Editing a nanobody against a bacterial peptidyl-prolyl isomerase

An aspartate stands out at this site on a bacterial peptidyl-prolyl cis-trans isomerase, a negative charge among mostly hydrophobic and neutral polar residues. The binder was a 119-residue nanobody. All structures and binding effects described here were predicted by computation, and none was measured.

Target sequence: MSIVNANSVISIHYTLRNEEGETLDSSEGQQPLNYLHGAGNIIPGLENALAGLNTGDSFSVTVQPEQGYGELNPDMIQKVPRSAFEGFEGELVAGMPLTASGANGETMNVTIIEVDDEHVTVNGNHPLAGMVLCFSGTVEAVREATSEELEHGHAH

Starting nanobody: EVQLVESGGGLVQPGGSLRLSCAASGRTISGYDMGWFRQAPGQEREFVALIDSIYGSTDYSDSAKGRFTISRDNAKNTVYLQMNSLKPEDTGVYFCAAKRPVMLRFTYWGQGTQVTVSS

Modelled complex:
Amino acid sequence: MSIVNANSVISIHYTLRNEEGETLDSSEGQQPLNYLHGAGNIIPGLENALAGLNTGDSFSVTVQPEQGYGELNPDMIQKVPRSAFEGFEGELVAGMPLTASGANGETMNVTIIEVDDEHVTVNGNHPLAGMVLCFSGTVEAVREATSEELEHGHAH
Amino acid sequence: EVQLVESGGGLVQPGGSLRLSCAASGRTISGYDMGWFRQAPGQEREFVALIDSIYGSTDYSDSAKGRFTISRDNAKNTVYLQMNSLKPEDTGVYFCAAKRPVMLRFTYWGQGTQVTVSS
Repeated sequence: MSIVNANSVISIHYTLRNEEGETLDSSEGQQPLNYLHGAGNIIPGLENALAGLNTGDSFSVTVQPEQGYGELNPDMIQKVPRSAFEGFEGELVAGMPLTASGANGETMNVTIIEVDDEHVTVNGNHPLAGMVLCFSGTVEAVREATSEELEHGHAH
Repeated sequence: EVQLVESGGGLVQPGGSLRLSCAASGRTISGYDMGWFRQAPGQEREFVALIDSIYGSTDYSDSAKGRFTISRDNAKNTVYLQMNSLKPEDTGVYFCAAKRPVMLRFTYWGQGTQVTVSS
């Protein structure tokens, strides 16, 4: 059996869920995810949780935001009056992406996180920032990285 | 396995526009973050634009903001880069790329399409 450690190429099958149990991503039914361990190629909370596992081991790990895509920056969350969207075609719903323009003509990418009768709350953070990420899966294979993979810093 | 093929590059005058296309095959792109990168001769490949797989959020380099728009059409399994107000410094080979959200680096790359902005 091979152990997950630095300088190994790891193959995993996984499912990523949010705290509500909603599947956000999954390798099931596809090829496993391959990555070079110890090189920062996947989010740190998952990489740390996989260290020391063997081929064939199952894993279930909850990754807090600081070990995933980071904590929310509240300065990038804004409540905007619904009147600002009066020309918008269609229904405003949570999860919807928008491109917003600032006073200086700058553009920024935001996502709607809440809509009520008077306001739309938008989020300019990375889409997964502030999220607790729930991974489950299996280590499918562990092999030594080639010298070329180590030089390049990623699995081939 | 995702295979990516770019098209739509060419020679254009400063101030002109181009729309690049990236046709994916082998798998649907609906579960993949998609991006565009470019590389000028003698330079490192640089980020241009990204569209996220989960929420469809977009991100752009400082040089691309306000001029370029990334979009995806999951039904056609295609990603686009609309490039407006092109400048000579936009010249380079443009690459389409794909990754799963958990990856911090893009894992699938196209062969690239040349964009040349010259009078």

Numbering is sequential along each chain, without an antibody numbering scheme. In the starting model, the nanobody's CDR3 met the aspartate, target D25, and ran past target L33, N41, I42 and I43. CDR2 lay against target L24, P127 and L128, and CDR1 reached target Q31. Each trial was compared with the parent sequence, meaning the best design up to that point.

Trial 1. V102I + R105E, both in CDR3, was computed to be about neutral. Like the valine, I102 touched target L33 and F135 and kept a backbone hydrogen bond with I43. It traded side-chain packing against target I43 for Y14 and added a backbone bond to Y69. E105 only grazed target N41, giving up the arginine's hydrogen bonds to N41 and G153. Either both changes mattered little or they offset each other, and neither was kept.

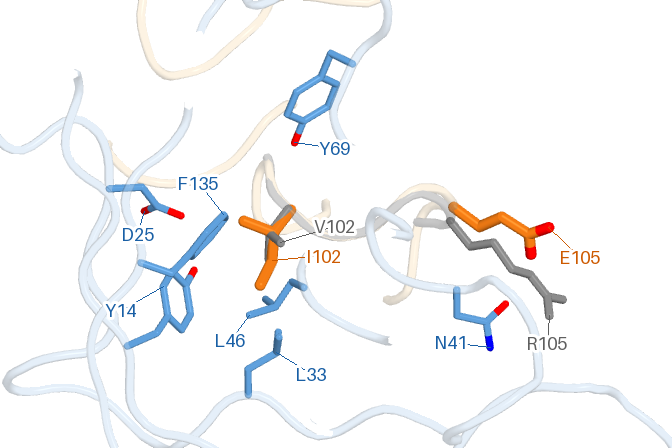
V102I + R105E near target Y14, L33, N41 and F135, with old side chains in gray, new ones in orange and target residues in blue. In every panel, a dashed line is a polar contact in that particular model; the text counts only contacts that most of the models share.

Trial 2. R100H + V102R was computed to be strongly unfavorable. The variant could not be placed reliably on the target, so only the parent's contacts offer clues. In CDR3, R100 had formed a salt bridge with target D25 and hydrogen bonds to Q30 and the S26 backbone, which a shorter, mostly neutral histidine would struggle to reproduce. V102R brought a charge to a position surrounded by hydrophobic target residues. Either edit could have been responsible, and both were dropped.

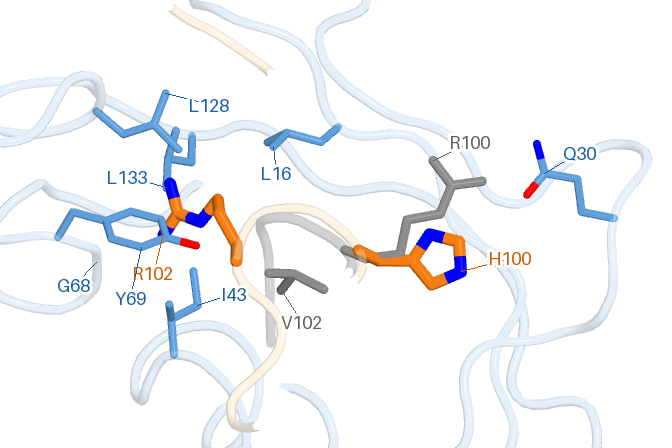
R100H + V102R laid onto the parent's pose, with target L16, Q30, I43 and Y69.

Trial 3. The pair G56W + L104F was computed to be unfavorable and was discarded. In CDR2, G56 had brushed target P97, whereas the tryptophan found no lasting contact. F104 preserved the leucine's backbone bond to target N41 and its packing against N41, I42 and I43, but neighboring binder R105 lost its hydrogen bonds. The added bulk may have disturbed either loop.

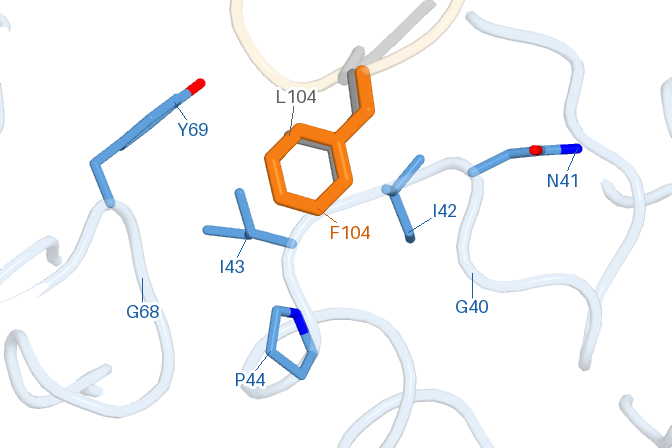
L104F beside target N41, I42 and I43.

Trial 4. Y32H + T58I was computed to be favorable, giving a new parent sequence. CDR1 position 32 made only glancing contact with target Q30 before and after. In CDR2, T58 had hydrogen-bonded to target N109, while I58 rested against P97, a nonpolar ring well suited to an aliphatic side chain. Binder R105 also lost its bond to target G153. The new hydrophobic contact is a plausible source of the gain, although the histidine may have contributed.

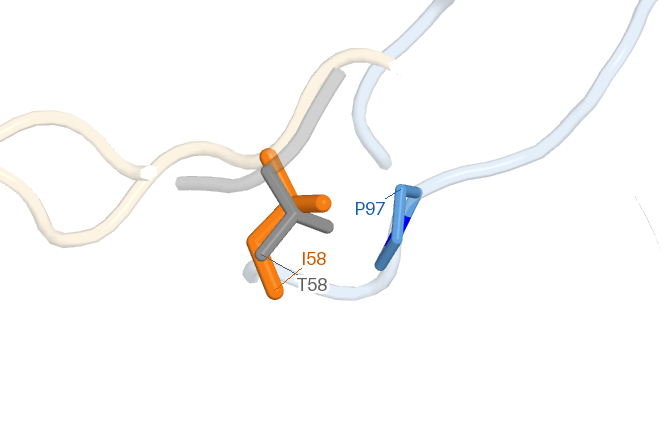
T58I beside target P97, with the earlier binder laid onto the variant's pose.

Trial 5. Combining R100G + M103F was computed to be highly unfavorable, and no trustworthy pose emerged. Glycine removed the entire side chain that had engaged target D25, S26, Q30 and L33. Phenylalanine put a rigid ring where the flexible M103 had fitted among target L33, Y35, N41 and I42. Lost polar bonds and poor fit are both possible causes. The parent was retained.

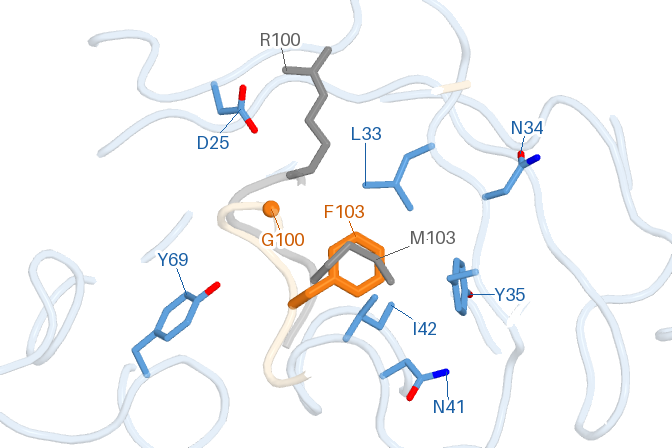
R100G + M103F with target D25, L33, Y35, N41 and I42.

Trial 6. The single CDR2 edit D52R was computed to be favorable and was carried forward. Both aspartate and arginine lay against target P127, and binder Y55 lost its own contact with that proline, so the contacts do not explain the gain. The target sequence is rich in acidic residues, and reversing a negative charge may have improved the longer-range electrostatics.

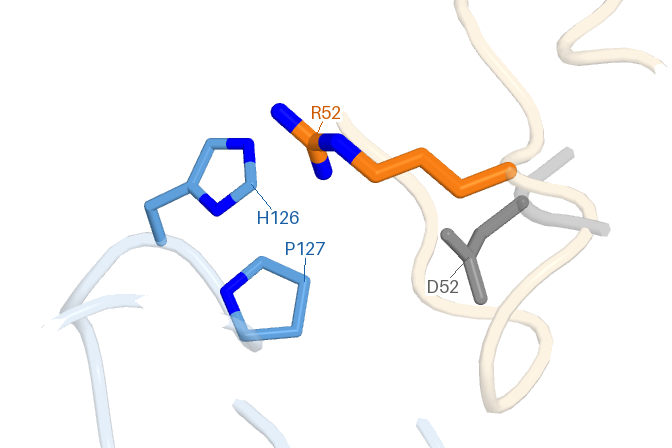
D52R next to target H126 and P127.

Trial 7. In CDR1, R27I + G31S was computed to be favorable. R27 had hydrogen-bonded to target Q31, and the isoleucine made no persistent contact. G31 had only skimmed target D25, whereas the small hydroxyl side chain of S31 formed a hydrogen bond to Q30. Binder R100 also gained packing against target S27. The serine may have helped seat this edge of the interface, though its effect was not isolated. Both edits joined the parent sequence.

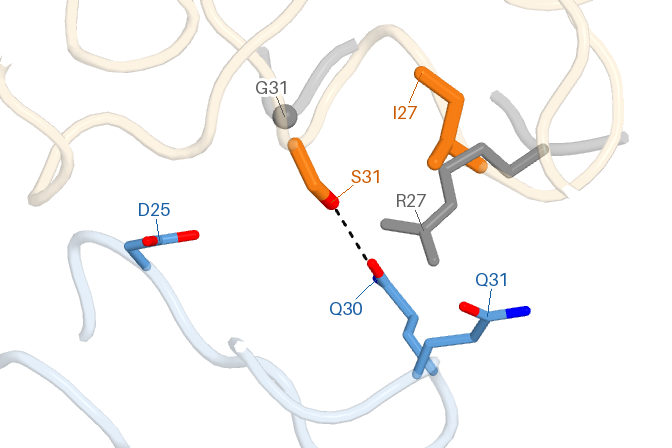
R27I + G31S near target D25, Q30 and Q31.

Trial 8. R100K + L104Y was computed to be unfavorable. Lysine kept the salt bridge to target D25 and the bonds to S26 and Q30, losing only the S27 contact, and Y104 reproduced the leucine's contacts. Between them, however, binder V102 lost its backbone bond with target I43, and M103 lost contact with N41 and I42. This suggests that the middle of CDR3 shifted, through either the lysine or the aromatic ring. Neither edit was kept.

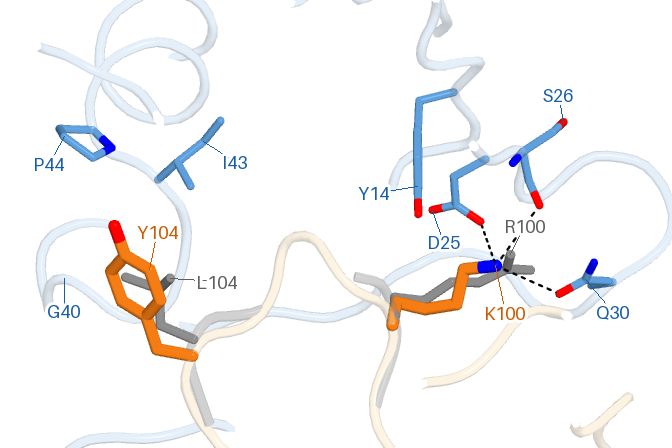
R100K + L104Y with target D25, S26, Q30 and I43.

Trial 9. For G26A, the computed effect was negligible. Glycine and alanine both sat at the fringe of CDR1, scarcely reaching target Q31, so the extra methyl group had little to engage. Binder R105 regained its bond to target G153 without evident benefit, and the parent stayed.

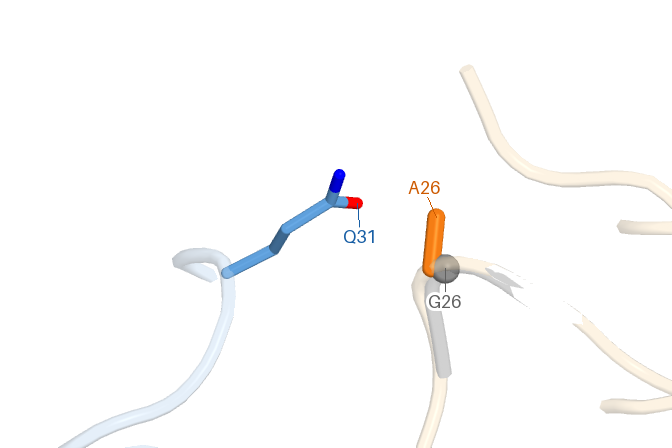
G26A near target Q31.

Trial 10. R100M on its own was computed to be unfavorable and was rejected. Methionine lay against target Y14, S27 and L33, but formed neither the salt bridge to D25 nor the hydrogen bonds to S26 and Q30. Elsewhere, binder I54 and V102 gained packing while Y55 lost target L128. Because this edit stood alone, it is the clearest sign that hydrophobic contact did not substitute for the arginine's charge and hydrogen bonding.

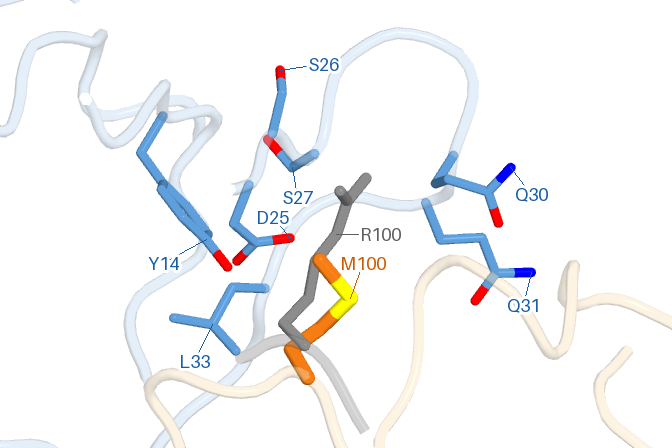
R100M among target Y14, D25, S26, S27, Q30 and L33.

Trial 11. L104R was computed to make little difference. The arginine kept the backbone bond with target N41 and the packing against N41 and I42, but no longer touched I43. Tolerance of so different a side chain suggests that this position worked largely through its main chain. L104 remained in the parent.

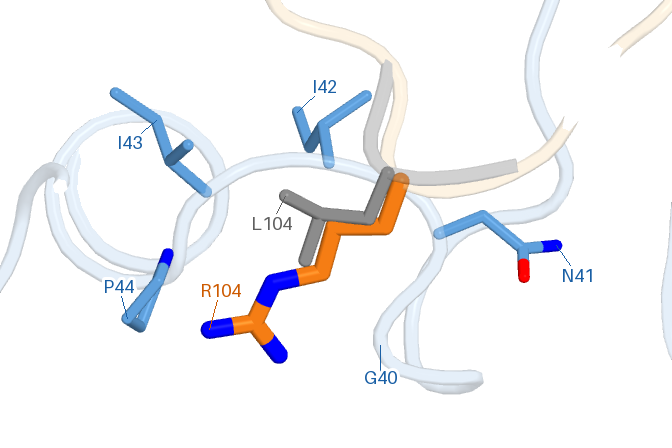
L104R alongside target N41, I42 and I43.

Trial 12. S31R + M103R was computed to be very unfavorable. R31 exchanged the serine's hydrogen bond to target Q30 for packing against it and a bond to the E28 backbone. R103 still touched target L33 and bonded to the N34 backbone, but lost the methionine's contacts with Y35, N41 and I42. A charged group in that largely nonpolar space is the likelier cause, although R31 cannot be excluded. New hydrogen bonds did not rescue the pair, which was dropped.

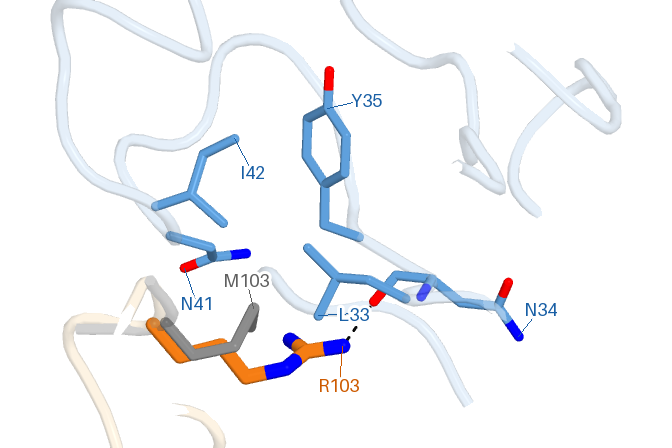
M103R with target L33, N34, Y35, N41 and I42.

Trial 13. With I58T + L104N, the computed outcome was essentially unchanged. The restored threonine left target P97 and made a backbone bond to N109. N104 lost packing against target I43, but kept the N41 backbone bond and added hydrogen bonds to the backbones of G40 and I42. Those bonds may have offset the loss of isoleucine, or I58 may have mattered less than trial 4 suggested. The parent was unchanged.

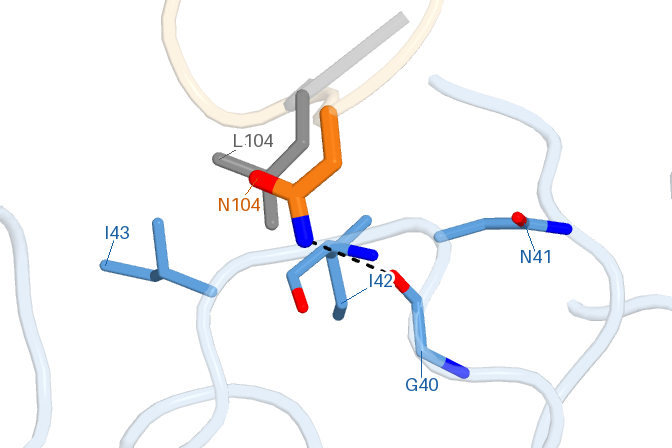
L104N beside target G40, N41, I42 and I43.

Trial 14. The conservative pair S31T + I58V was computed to be neutral overall and was not adopted. Threonine kept the hydroxyl bond to target Q30 and added some packing there. The shorter valine hardly reached target P97, and binder S57 lost contact with P127. Small gains and losses may have balanced.

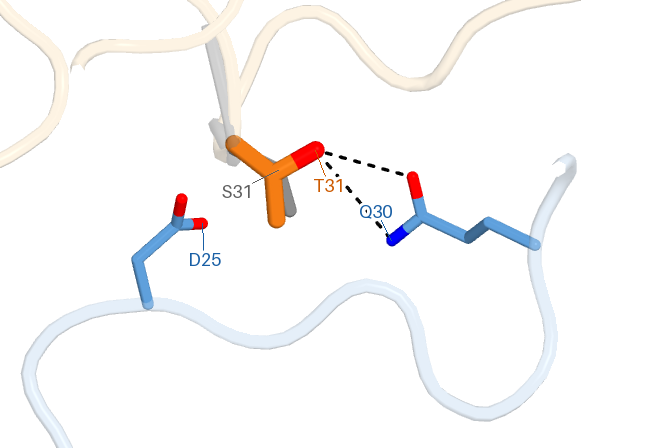
S31T near target D25 and Q30.

Trial 15. D59N, in CDR2, had no clear computed effect. Both side chains lay against target N109, suggesting that this contact did not need a charge. Binder R52 gained a hydrogen bond to target H126, while I58 lost its contact with P97. D59 was retained.

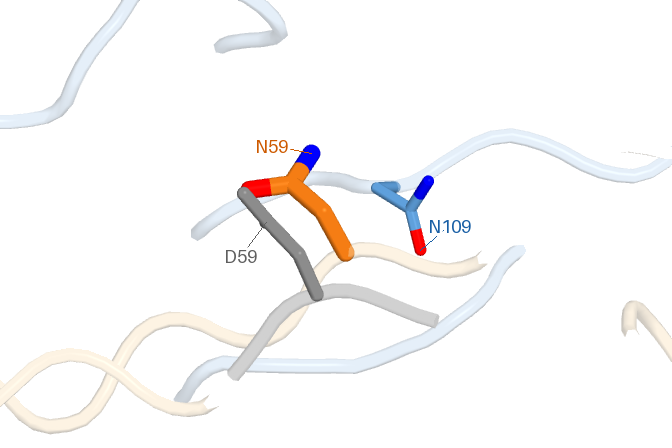
D59N next to target N109.

Trial 16. L104V + R105P was computed to be roughly equivalent to the parent, which stayed in place. Valine preserved the backbone bond with target N41 and lost only the I43 packing. Proline replaced the arginine's hydrogen bond to N41 with simple packing. Together with trial 1, this suggests that the R105 side chain was dispensable.

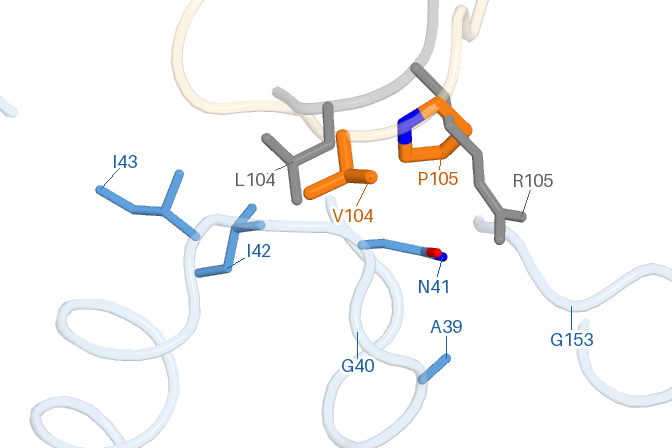
L104V + R105P with target N41, I42, I43 and G153.

Trial 17. T28I + P101R was computed to be strongly unfavorable. In CDR1, I28 made fuller contact with target Q30 than threonine had. In CDR3, R101 kept the proline's packing against target D25 and backbone bond to Y69, and added a salt bridge to D25 and a bond to the L24 backbone. However, binder I54 and Y55 both lost target L24, and Y55 lost L128. The arginine may have crowded CDR2, or the loop may have needed proline's rigidity, though neither edit was tested alone. Both were discarded.

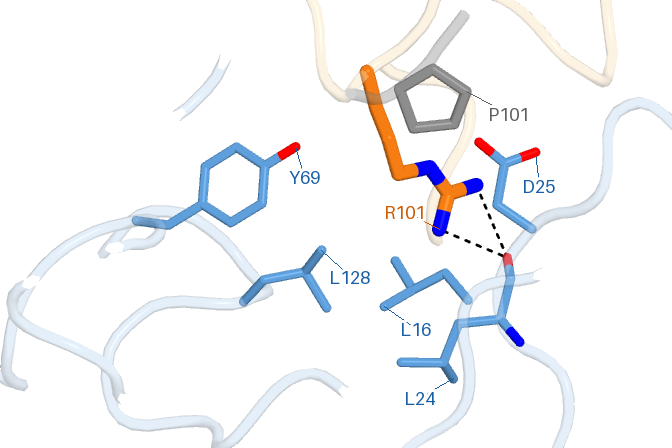
P101R among target L16, L24, D25, Y69 and L128.

The best design was the parent sequence established in trial 7, carrying R27I + G31S + Y32H + D52R + T58I. It was computed to be far more favorable than the starting nanobody, with a confidently modelled interface.

Final nanobody: EVQLVESGGGLVQPGGSLRLSCAASGITISSHDMGWFRQAPGQEREFVALIRSIYGSIDYSDSAKGRFTISRDNAKNTVYLQMNSLKPEDTGVYFCAAKRPVMLRFTYWGQGTQVTVSS

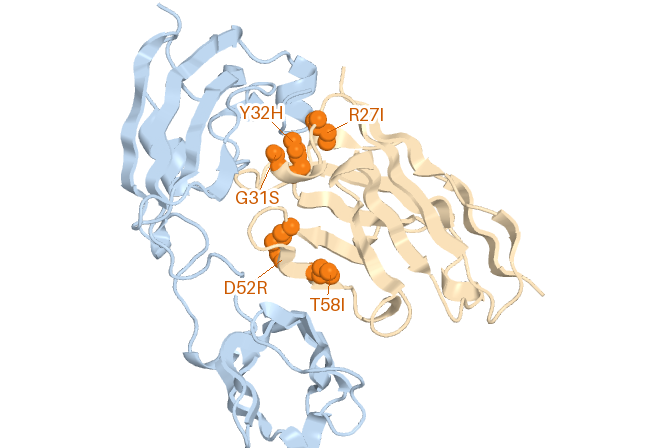
The final complex, with the target in pale blue, the binder in pale orange and the side chains that differ from the start as orange spheres.

For this target, the predictions favor a CDR3 that combines charge with a close hydrophobic fit. Binder position 100 is best served by arginine, engaging target D25, S26 and Q30. It is followed by proline at 101, a branched aliphatic residue at 102 against target L33 and F135, and methionine at 103 among L33, Y35, N41 and I42. Backbone bonds to target N41, I43 and Y69 hold this stretch in place, while the side chains at binder 104 and 105 have more latitude.

Around that core, the predictions favor arginine over aspartate at binder 52 and, less certainly, a small hydroxyl residue at 31 facing target Q30 and an aliphatic residue at 58 near P97. Binder I54 and Y55 cover target L24 and L128, and framework Y60 and K65 reach N109 and T107 respectively, although these positions were never varied. The predictions argue against removing the charge at binder 100. On the evidence of paired edits only, they also discourage arginine at 101 through 103 and aromatic rings at 103 or 104.